Sequence changes in an antibody Fv directed at a DUF4287 domain-containing protein

The starting design was an antibody Fv of 232 residues, modelled against helices and loops of a DUF4287 domain-containing protein from Actinomycetes.

Target sequence: MSFQAYLDNAEKQTGITPRAFLDLAAAKNLTKPGEIIAWLKEEHTLGHGHATAIARLITKGPEFIAEHHTGGAALHLDGLAARP

Starting design: VH: EVQLVQSGAEVKKPGSSVKVSCKASGYTFKDYSISWVRQAPGQGLEWMGEIILALGLAYYAQKFQGRVTITADESTSTAYMELSSLRSEDTAVYYCARRPDDDSAGIDYWGQGTLVTVSS VL: NFMLTQPHSVSESPGKTVTISCTRSSGSITRSPVQWYQQRPGSAPTTVIYRNSNRLSGVPDRFSGSIDSSSNSASLTISGLKTEDEADYYCQSEDLRLQRLVFGGGTKLTVL

Here is the predicted structure of the unmutated complex.
């Protein structure tokens, strides 16, 4: 299962897109990985791997993830319905 | 059936390193995390760290940071834990353990354990 | 960070019920789900309870888990005790902010 698949599954579980999680974290001024993971698990009931994937996206940004975790493939952040 | 089969017992000298393997079968290896937990003789369970395979990320307990490295080889469905600069207090049984990524915060299946004895 | 405190030992007769407590030292017990593991002498641990109260497949229904927010504790209850239940029992939770698993000190159950 890929990094993108974990983002997709987080959206299936919560109804919240990866982009929306980025916006929510910014609005809450959440920047530390442990605080982000606690927030995601406590308030959004995400599983362990899915919360870690979203937290990594928030802390490192989508370009870092594409370079280091997907072999250069761009992430789809705007939701399952917006994908080609 | 889920199985985690670990490498055999080892006897090591202080200052050396040990690498324990954990071969997984009966499930999709990449869909789970692998935790490593040790137990010194007559003592309780101590979490060392984990790897989240789908993300390629490893996390370590602060006590072991700098001495432990957790890795995996997806092609062989095998996780590894390497502990360096061994001391006599590192004598313990080392367990690998599977942790679901999509749900629970805990371990569902354990390996059989690997005894590592550090003696001069 | 926090600790999980268990009684060192408990004992009870076959057929009776025993409860093993697991008290969290700081922060609420409800912040992260509690697991319970059984370890018979000379064996690897096995998972009995996950997410506070769910039995792993194959675990007898005489094993149950619960949470008590008022005492900030989790409990493992074993009814209809059998001699095969004699083991060490560990509770475990997660420190979400430190991203680590925390184990209780363990409880030796003796069935007399």

Binder residues are marked HC (heavy chain) or LC (light chain), and unmarked residues belong to the target. Numbering is sequential along each chain and follows no antibody convention. All structures and outcomes were computed predictions, not laboratory measurements.

HC Glu50, HC Ile52, HC Arg99 and HC Asp101 gathered around His48 of the target. HC Leu55 rested on a largely nonpolar patch formed by Phe3, Tyr6, Thr52 and Ala53. The light chain met the helix bearing Ile37 and Ala38, with salt bridges from LC Glu94 to Lys41 and from LC Arg31 to Glu42.

Trial 1 combined HC Asp103Leu in CDR-H3 with LC Leu96Val in CDR-L3. The aspartate had grazed Gly47 and His48, and the leucine had lain against Ala38, Lys41 and Glu42. As a variant of the starting design, this was predicted to be a far weaker binder. The valine kept those partners, but HC Leu103 found none. HC Tyr59 replaced HC Glu50 at His48, and HC Leu55 lost its backbone hydrogen bond to His69, suggesting an indirect cost. The starting sequence remained the working design, the best so far and the basis for further changes.

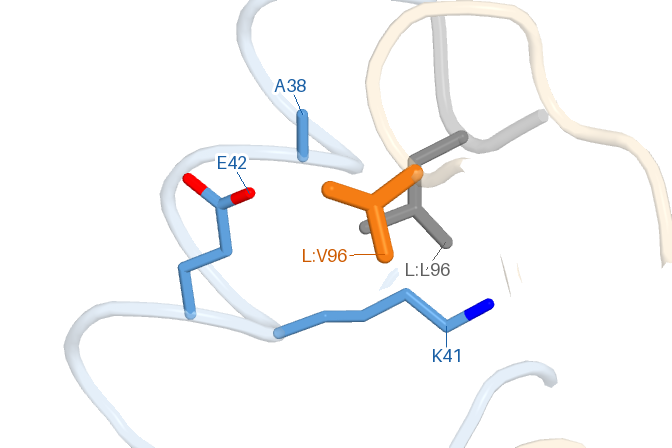
LC Leu96Val beside Ala38, Lys41 and Glu42, with the old side chain gray, the new one orange and target residues blue. Dashes in these pictures mark polar contacts in a single prediction; the text follows the consensus of the predictions, so the two can differ.

Trial 2 introduced HC Leu55Trp in CDR-H2, on the Phe3 and Tyr6 patch, and HC Asp103Trp, at the edge of Gly47 and His48. Afterwards, the binder was expected to hold the target far more loosely than the working design did. No reliable pose emerged, so crowding by the large indole rings remained a conjecture.

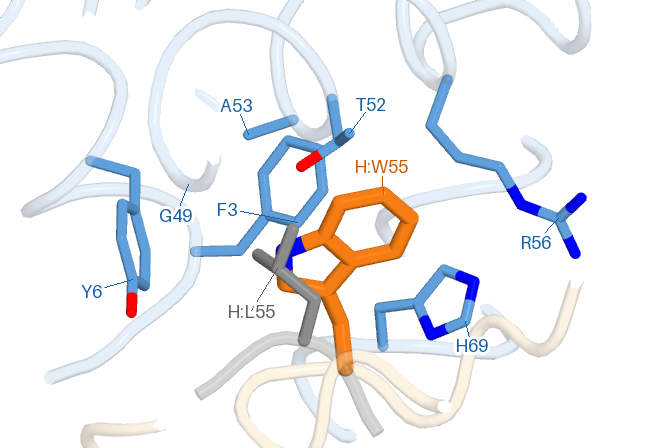
HC Leu55Trp with Phe3, Tyr6, Thr52, Ala53 and His69.

Trial 3 made HC Glu50Leu and HC Arg99Leu, replacing side chains that both hydrogen bonded to His48. Following these changes, predicted binding was greatly reduced. The complex could not be placed with confidence, but leucine side chains cannot hydrogen bond, and the histidine plausibly needed polar partners.

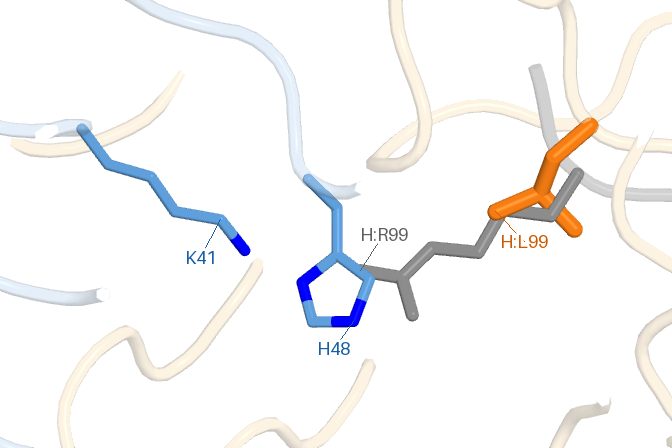
HC Arg99Leu with Lys41 and His48.

Trial 4 paired HC Lys30Trp, where the CDR-H1 lysine had touched Met1, with HC Leu57Asp, where the CDR-H2 leucine had lain against Arg56 and His69. The pair was flagged in the prediction as probably much looser than the working design. Its binding geometry was uncertain. A negative charge near Arg56 may have been a poor substitute for nonpolar packing, although the tryptophan could equally have been responsible.

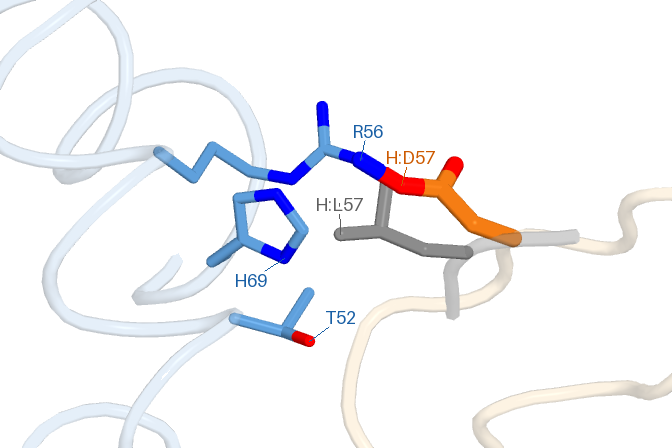
HC Leu57Asp with Thr52, Arg56 and His69.

Trial 5 comprised HC Ser33Ala, LC Thr30Gly and LC Leu96Val. The serine had brushed His48, the threonine had no steady partner, and the leucine had covered Ala38, Lys41 and Glu42. Set against the working design, the variant was computed to be a much weaker binder. It gave no dependable structure from which to assign a cause.

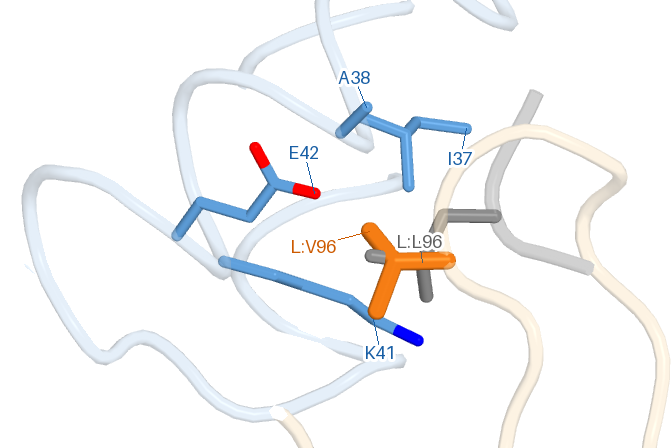
LC Leu96Val with Ile37, Ala38, Lys41 and Glu42.

Trial 6 joined HC Ala54Gly, HC Gly56Asp and HC Asp103Leu. The alanine had packed against Tyr6, the glycine had no regular contact, and the aspartate had skimmed Gly47 and His48. The variant was predicted to bind about as well as the working design and was not kept. HC Leu103 reached Thr45 and Leu46, while HC Leu57 left His69 and HC Tyr59 left Thr52, so gains and losses may have cancelled.

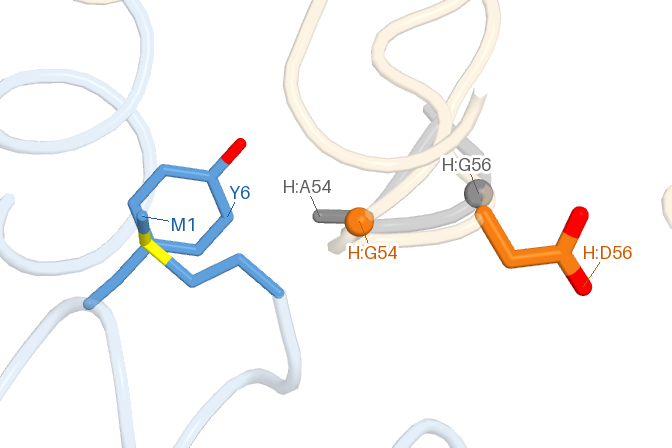
HC Ala54Gly and HC Gly56Asp with Met1 and Tyr6.

Trial 7 made HC Leu57Asp, against Arg56 and His69, and LC Leu96Glu, against Ala38, Lys41 and Glu42. With both in place, the modelled hold on the target was far looser than that of the working design. No trustworthy pose was obtained. Carboxylates are costly to remove from water, which may have outweighed any attraction to Arg56 or Lys41.

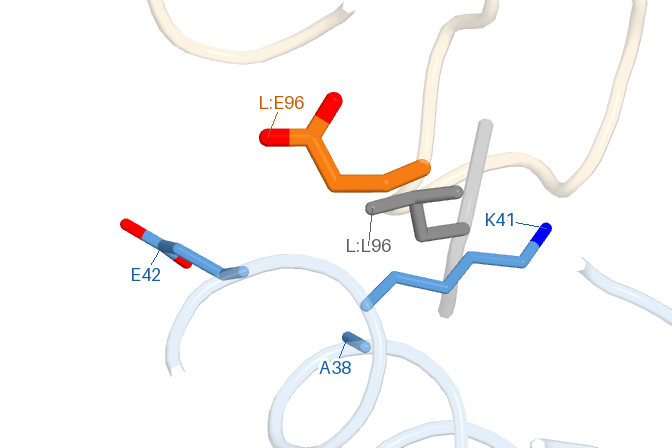
LC Leu96Glu with Ala38, Lys41 and Glu42.

Trial 8 shortened two residues through HC Ala54Gly, next to Tyr6, and LC Leu96Ala, next to Ala38, Lys41 and Glu42. Predicted binding was enhanced, and this variant became the working design. HC Gly54 only grazed Met1 and Tyr6, and LC Ala96 kept just Ala38. No added contact explained the gain, though less bulk may have let the loops settle more easily.

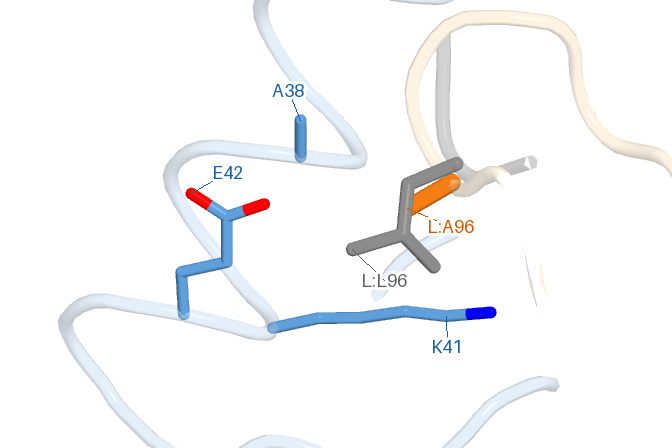
LC Leu96Ala with Ala38, Lys41 and Glu42.

Trial 9 combined HC Asp31Glu, in slight contact with Met1, and LC Arg31Glu, where the CDR-L1 arginine had rested on Glu42. The prediction marked the pair as probably looser than the working design. HC Glu31 still brushed Met1, whereas LC Glu31 lost touch with the target. Repulsion between this new carboxylate and Glu42 was the likelier cause.

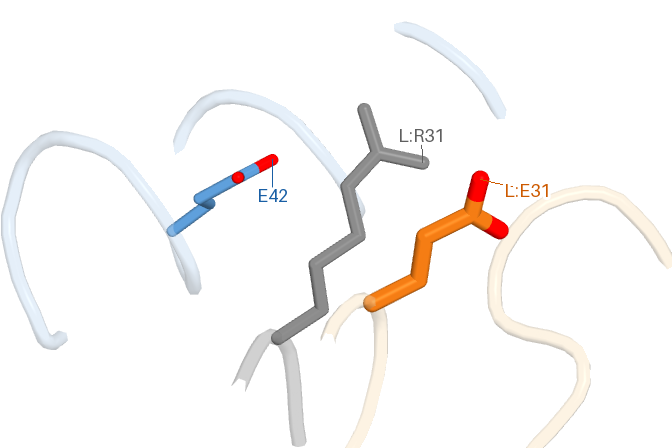
LC Arg31Glu with Glu42.

Trial 10 introduced HC Leu55Val on the nonpolar patch, HC Ser104Arg at the fringe of Leu46, Gly47 and His48, and LC Gln99Arg against Ile37. Compared with the working design, this was an equivalent binder in the prediction and was set aside. The valine kept Tyr6, Thr52 and Ala53 but lost Phe3 and the bond to His69. HC Arg104 packed against Lys41 and Leu46 and bonded to the Lys41 backbone, perhaps compensating, while LC Arg99 stayed on Ile37.

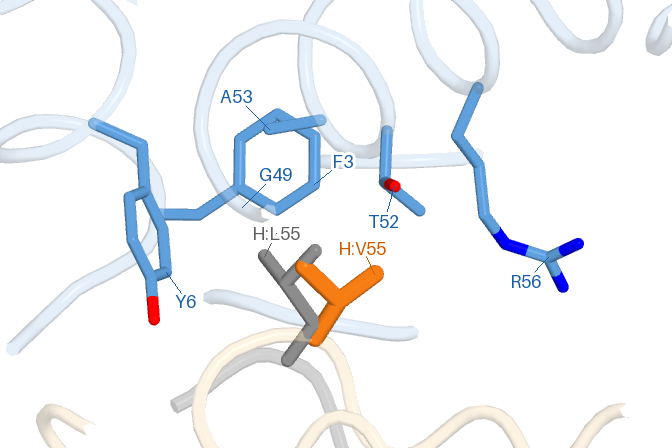
HC Leu55Val with Phe3, Tyr6, Thr52 and Ala53.

Trial 11 made HC Leu55Arg on the same patch and HC Arg99Tyr, replacing an arginine that bonded to His48 but lay near the like charge of Lys41. The variant was predicted to be a far weaker binder than the working design. Its placement was unresolved. Charge on a nonpolar surface, loss of the arginine's bond to His48, or both could have accounted for this.

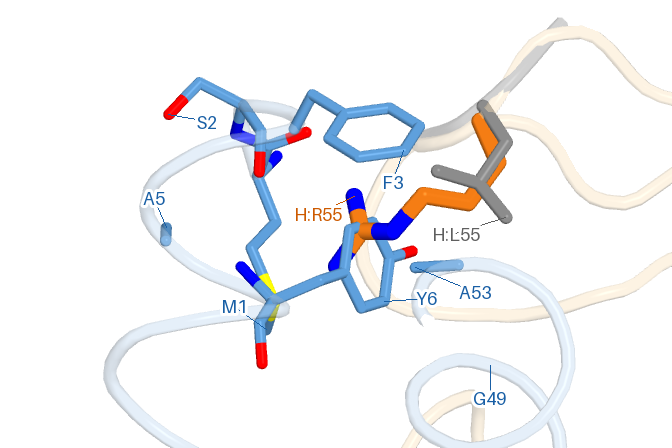
HC Leu55Arg, laid onto the earlier design's pose, with Met1, Phe3, Tyr6 and Ala53.

Trial 12 paired HC Asp102Asn, lightly touching Gln13, Gly47 and His50, with LC Ala96Thr, on Ala38. After these changes, the binder was expected to hold on about as tightly as the working design, which was retained. The threonine kept Ala38 and added a hydrogen bond to Glu42, possibly worth little more than the bonds to water it replaced.

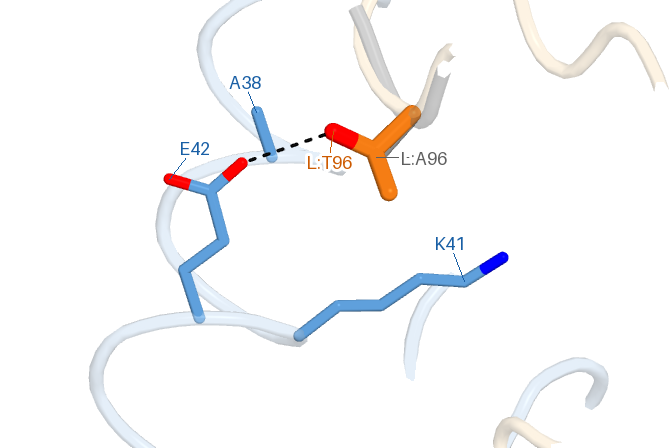
LC Ala96Thr with Ala38, Lys41 and Glu42.

Trial 13 comprised HC Asp31Val, HC Tyr59Asn and HC Pro100Gln. The tyrosine had packed against Thr52, while the aspartate and proline had grazed Met1 and His48, respectively. Computed binding was reduced. HC Asn59 only brushed His48, and HC Asp102 took over Tyr6 from HC Asp101. Removing the rigid proline may have shifted CDR-H3, and losing the aromatic ring may also have mattered.

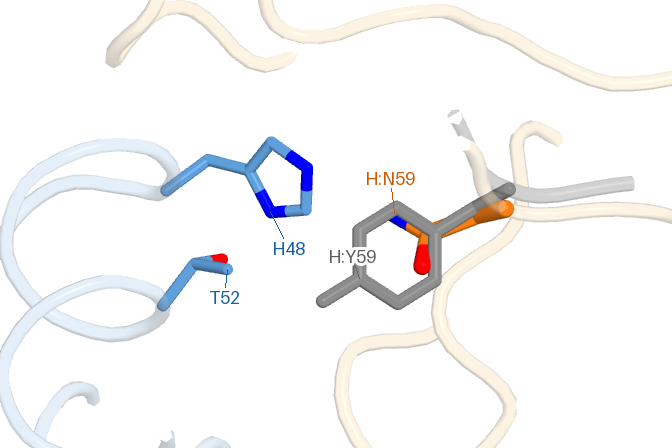
HC Tyr59Asn with His48 and Thr52.

Trial 14 made HC Leu53Ile and HC Gly56Asp, at CDR-H2 positions without lasting target contacts. The pair was predicted to be probably tighter than the working design and was carried forward. Neither new residue engaged the target, so the contacts offered no explanation. An effect on the shape of the loop presenting HC Leu55 was one possibility.

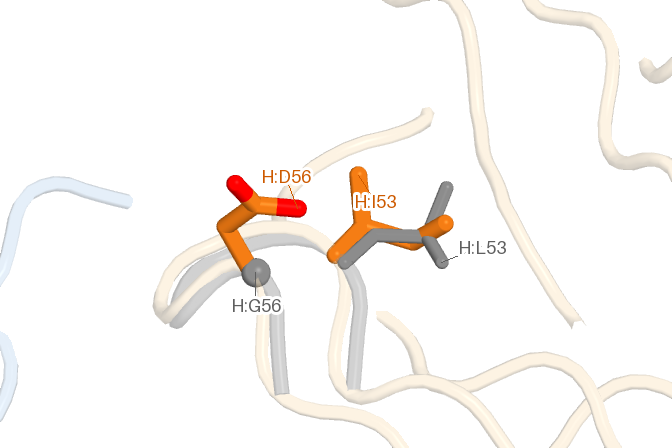
HC Leu53Ile and HC Gly56Asp, with no target residue near enough to be drawn.

Trial 15 combined HC Leu57Phe, against Arg56 and His69, HC Arg99Lys, at a hydrogen bond to His48, and LC Gln99Thr, on Ile37. Set against the working design, the variant was modelled as a far weaker binder. The phenylalanine traded His69 for Thr52, and the threonine touched Ile37 and His48. The lysine lost the bond to His48, and HC Leu55 lost its bond to His69. Positive charge alone may not have replaced the arginine's guanidinium group, though that change was not isolated.

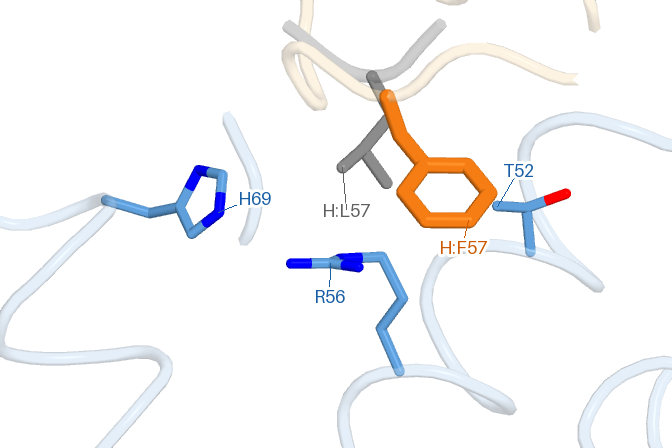
HC Leu57Phe with Thr52, Arg56 and His69.

Trial 16 brought together HC Ser33Ala, HC Asp103Leu and LC Ala96Val. The serine had skimmed His48, the aspartate had shared a backbone hydrogen bond with it, and the alanine had touched Ala38. The binder was then predicted to hold the target more tightly, and it became the working design. HC Leu103 packed against Thr45, LC Val96 spanned Ile37 and Ala38, and HC Tyr59 and HC Asp101 gained hydrogen bonds to His48 and its backbone, respectively. These gains may have outweighed packing lost at His48 and Thr52. All three new residues had appeared in much poorer variants in trials 1 or 5, so their value apparently depended on the surrounding sequence.

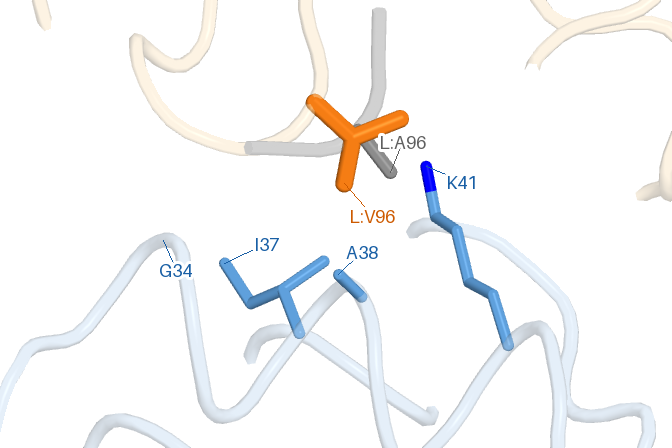
LC Ala96Val with Gly34, Ile37, Ala38 and Lys41.

Trial 17 made HC Ile107Leu, at a CDR-H3 position with no steady partner, and LC Val96Ala, over Ile37 and Ala38. Predicted binding was essentially unaltered, and the changes were not adopted. The alanine gave up Ile37 while HC Ile52 regained His48, suggesting that the valine's extra contact was dispensable.

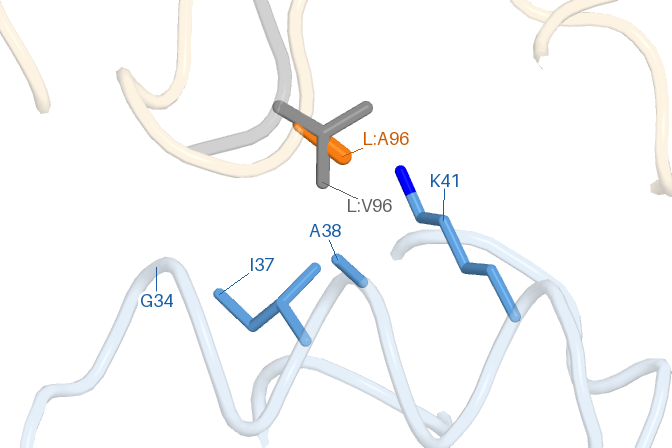
LC Val96Ala with Gly34, Ile37, Ala38 and Lys41.

The best design overall came from trial 16 and carried HC Ser33Ala, HC Leu53Ile, HC Ala54Gly, HC Gly56Asp, HC Asp103Leu and LC Leu96Val. Its interface was modelled with confidence, and it was predicted to bind far better than the starting design.

Final design: VH: EVQLVQSGAEVKKPGSSVKVSCKASGYTFKDYAISWVRQAPGQGLEWMGEIIIGLDLAYYAQKFQGRVTITADESTSTAYMELSSLRSEDTAVYYCARRPDDLSAGIDYWGQGTLVTVSS VL: NFMLTQPHSVSESPGKTVTISCTRSSGSITRSPVQWYQQRPGSAPTTVIYRNSNRLSGVPDRFSGSIDSSSNSASLTISGLKTEDEADYYCQSEDVRLQRLVFGGGTKLTVL

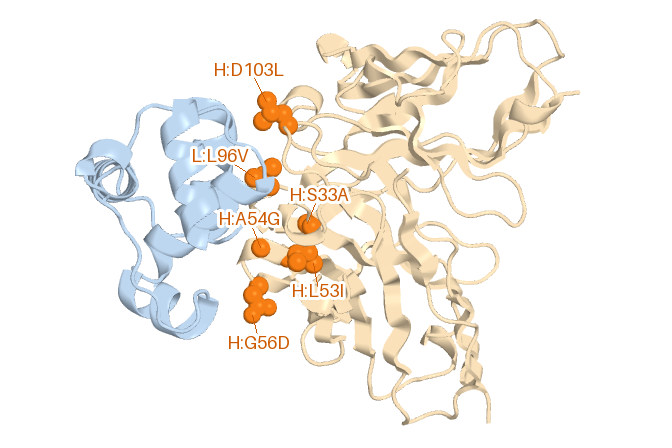
The final complex, with the target pale blue, the binder pale orange and side chains that differ from the start as orange spheres.

Overall, the predictions favored polar partners around His48, with HC Glu50, HC Tyr59 and HC Arg99 bonding to it and HC Asp101 bonding to the backbone from His48 to His50. They favored aliphatic side chains at HC 55, on the Phe3 and Tyr6 patch, and at HC 57, against Arg56 and His69. Along the helix facing the light chain, the best design matched charges, pairing LC Arg31 with Glu42, LC Glu94 with Lys41 and LC Arg97 with Glu35. Small uncharged residues served comparably at LC 96 in designs carrying HC Gly54. The predictions disfavored variants that replaced HC Glu50 or HC Arg99, put tryptophan or arginine at HC 55, put aspartate or phenylalanine at HC 57, or placed glutamate at LC 31 or LC 96 near Glu42. Because every trial combined changes, these preferences were inferred from combinations and were not established for any single residue.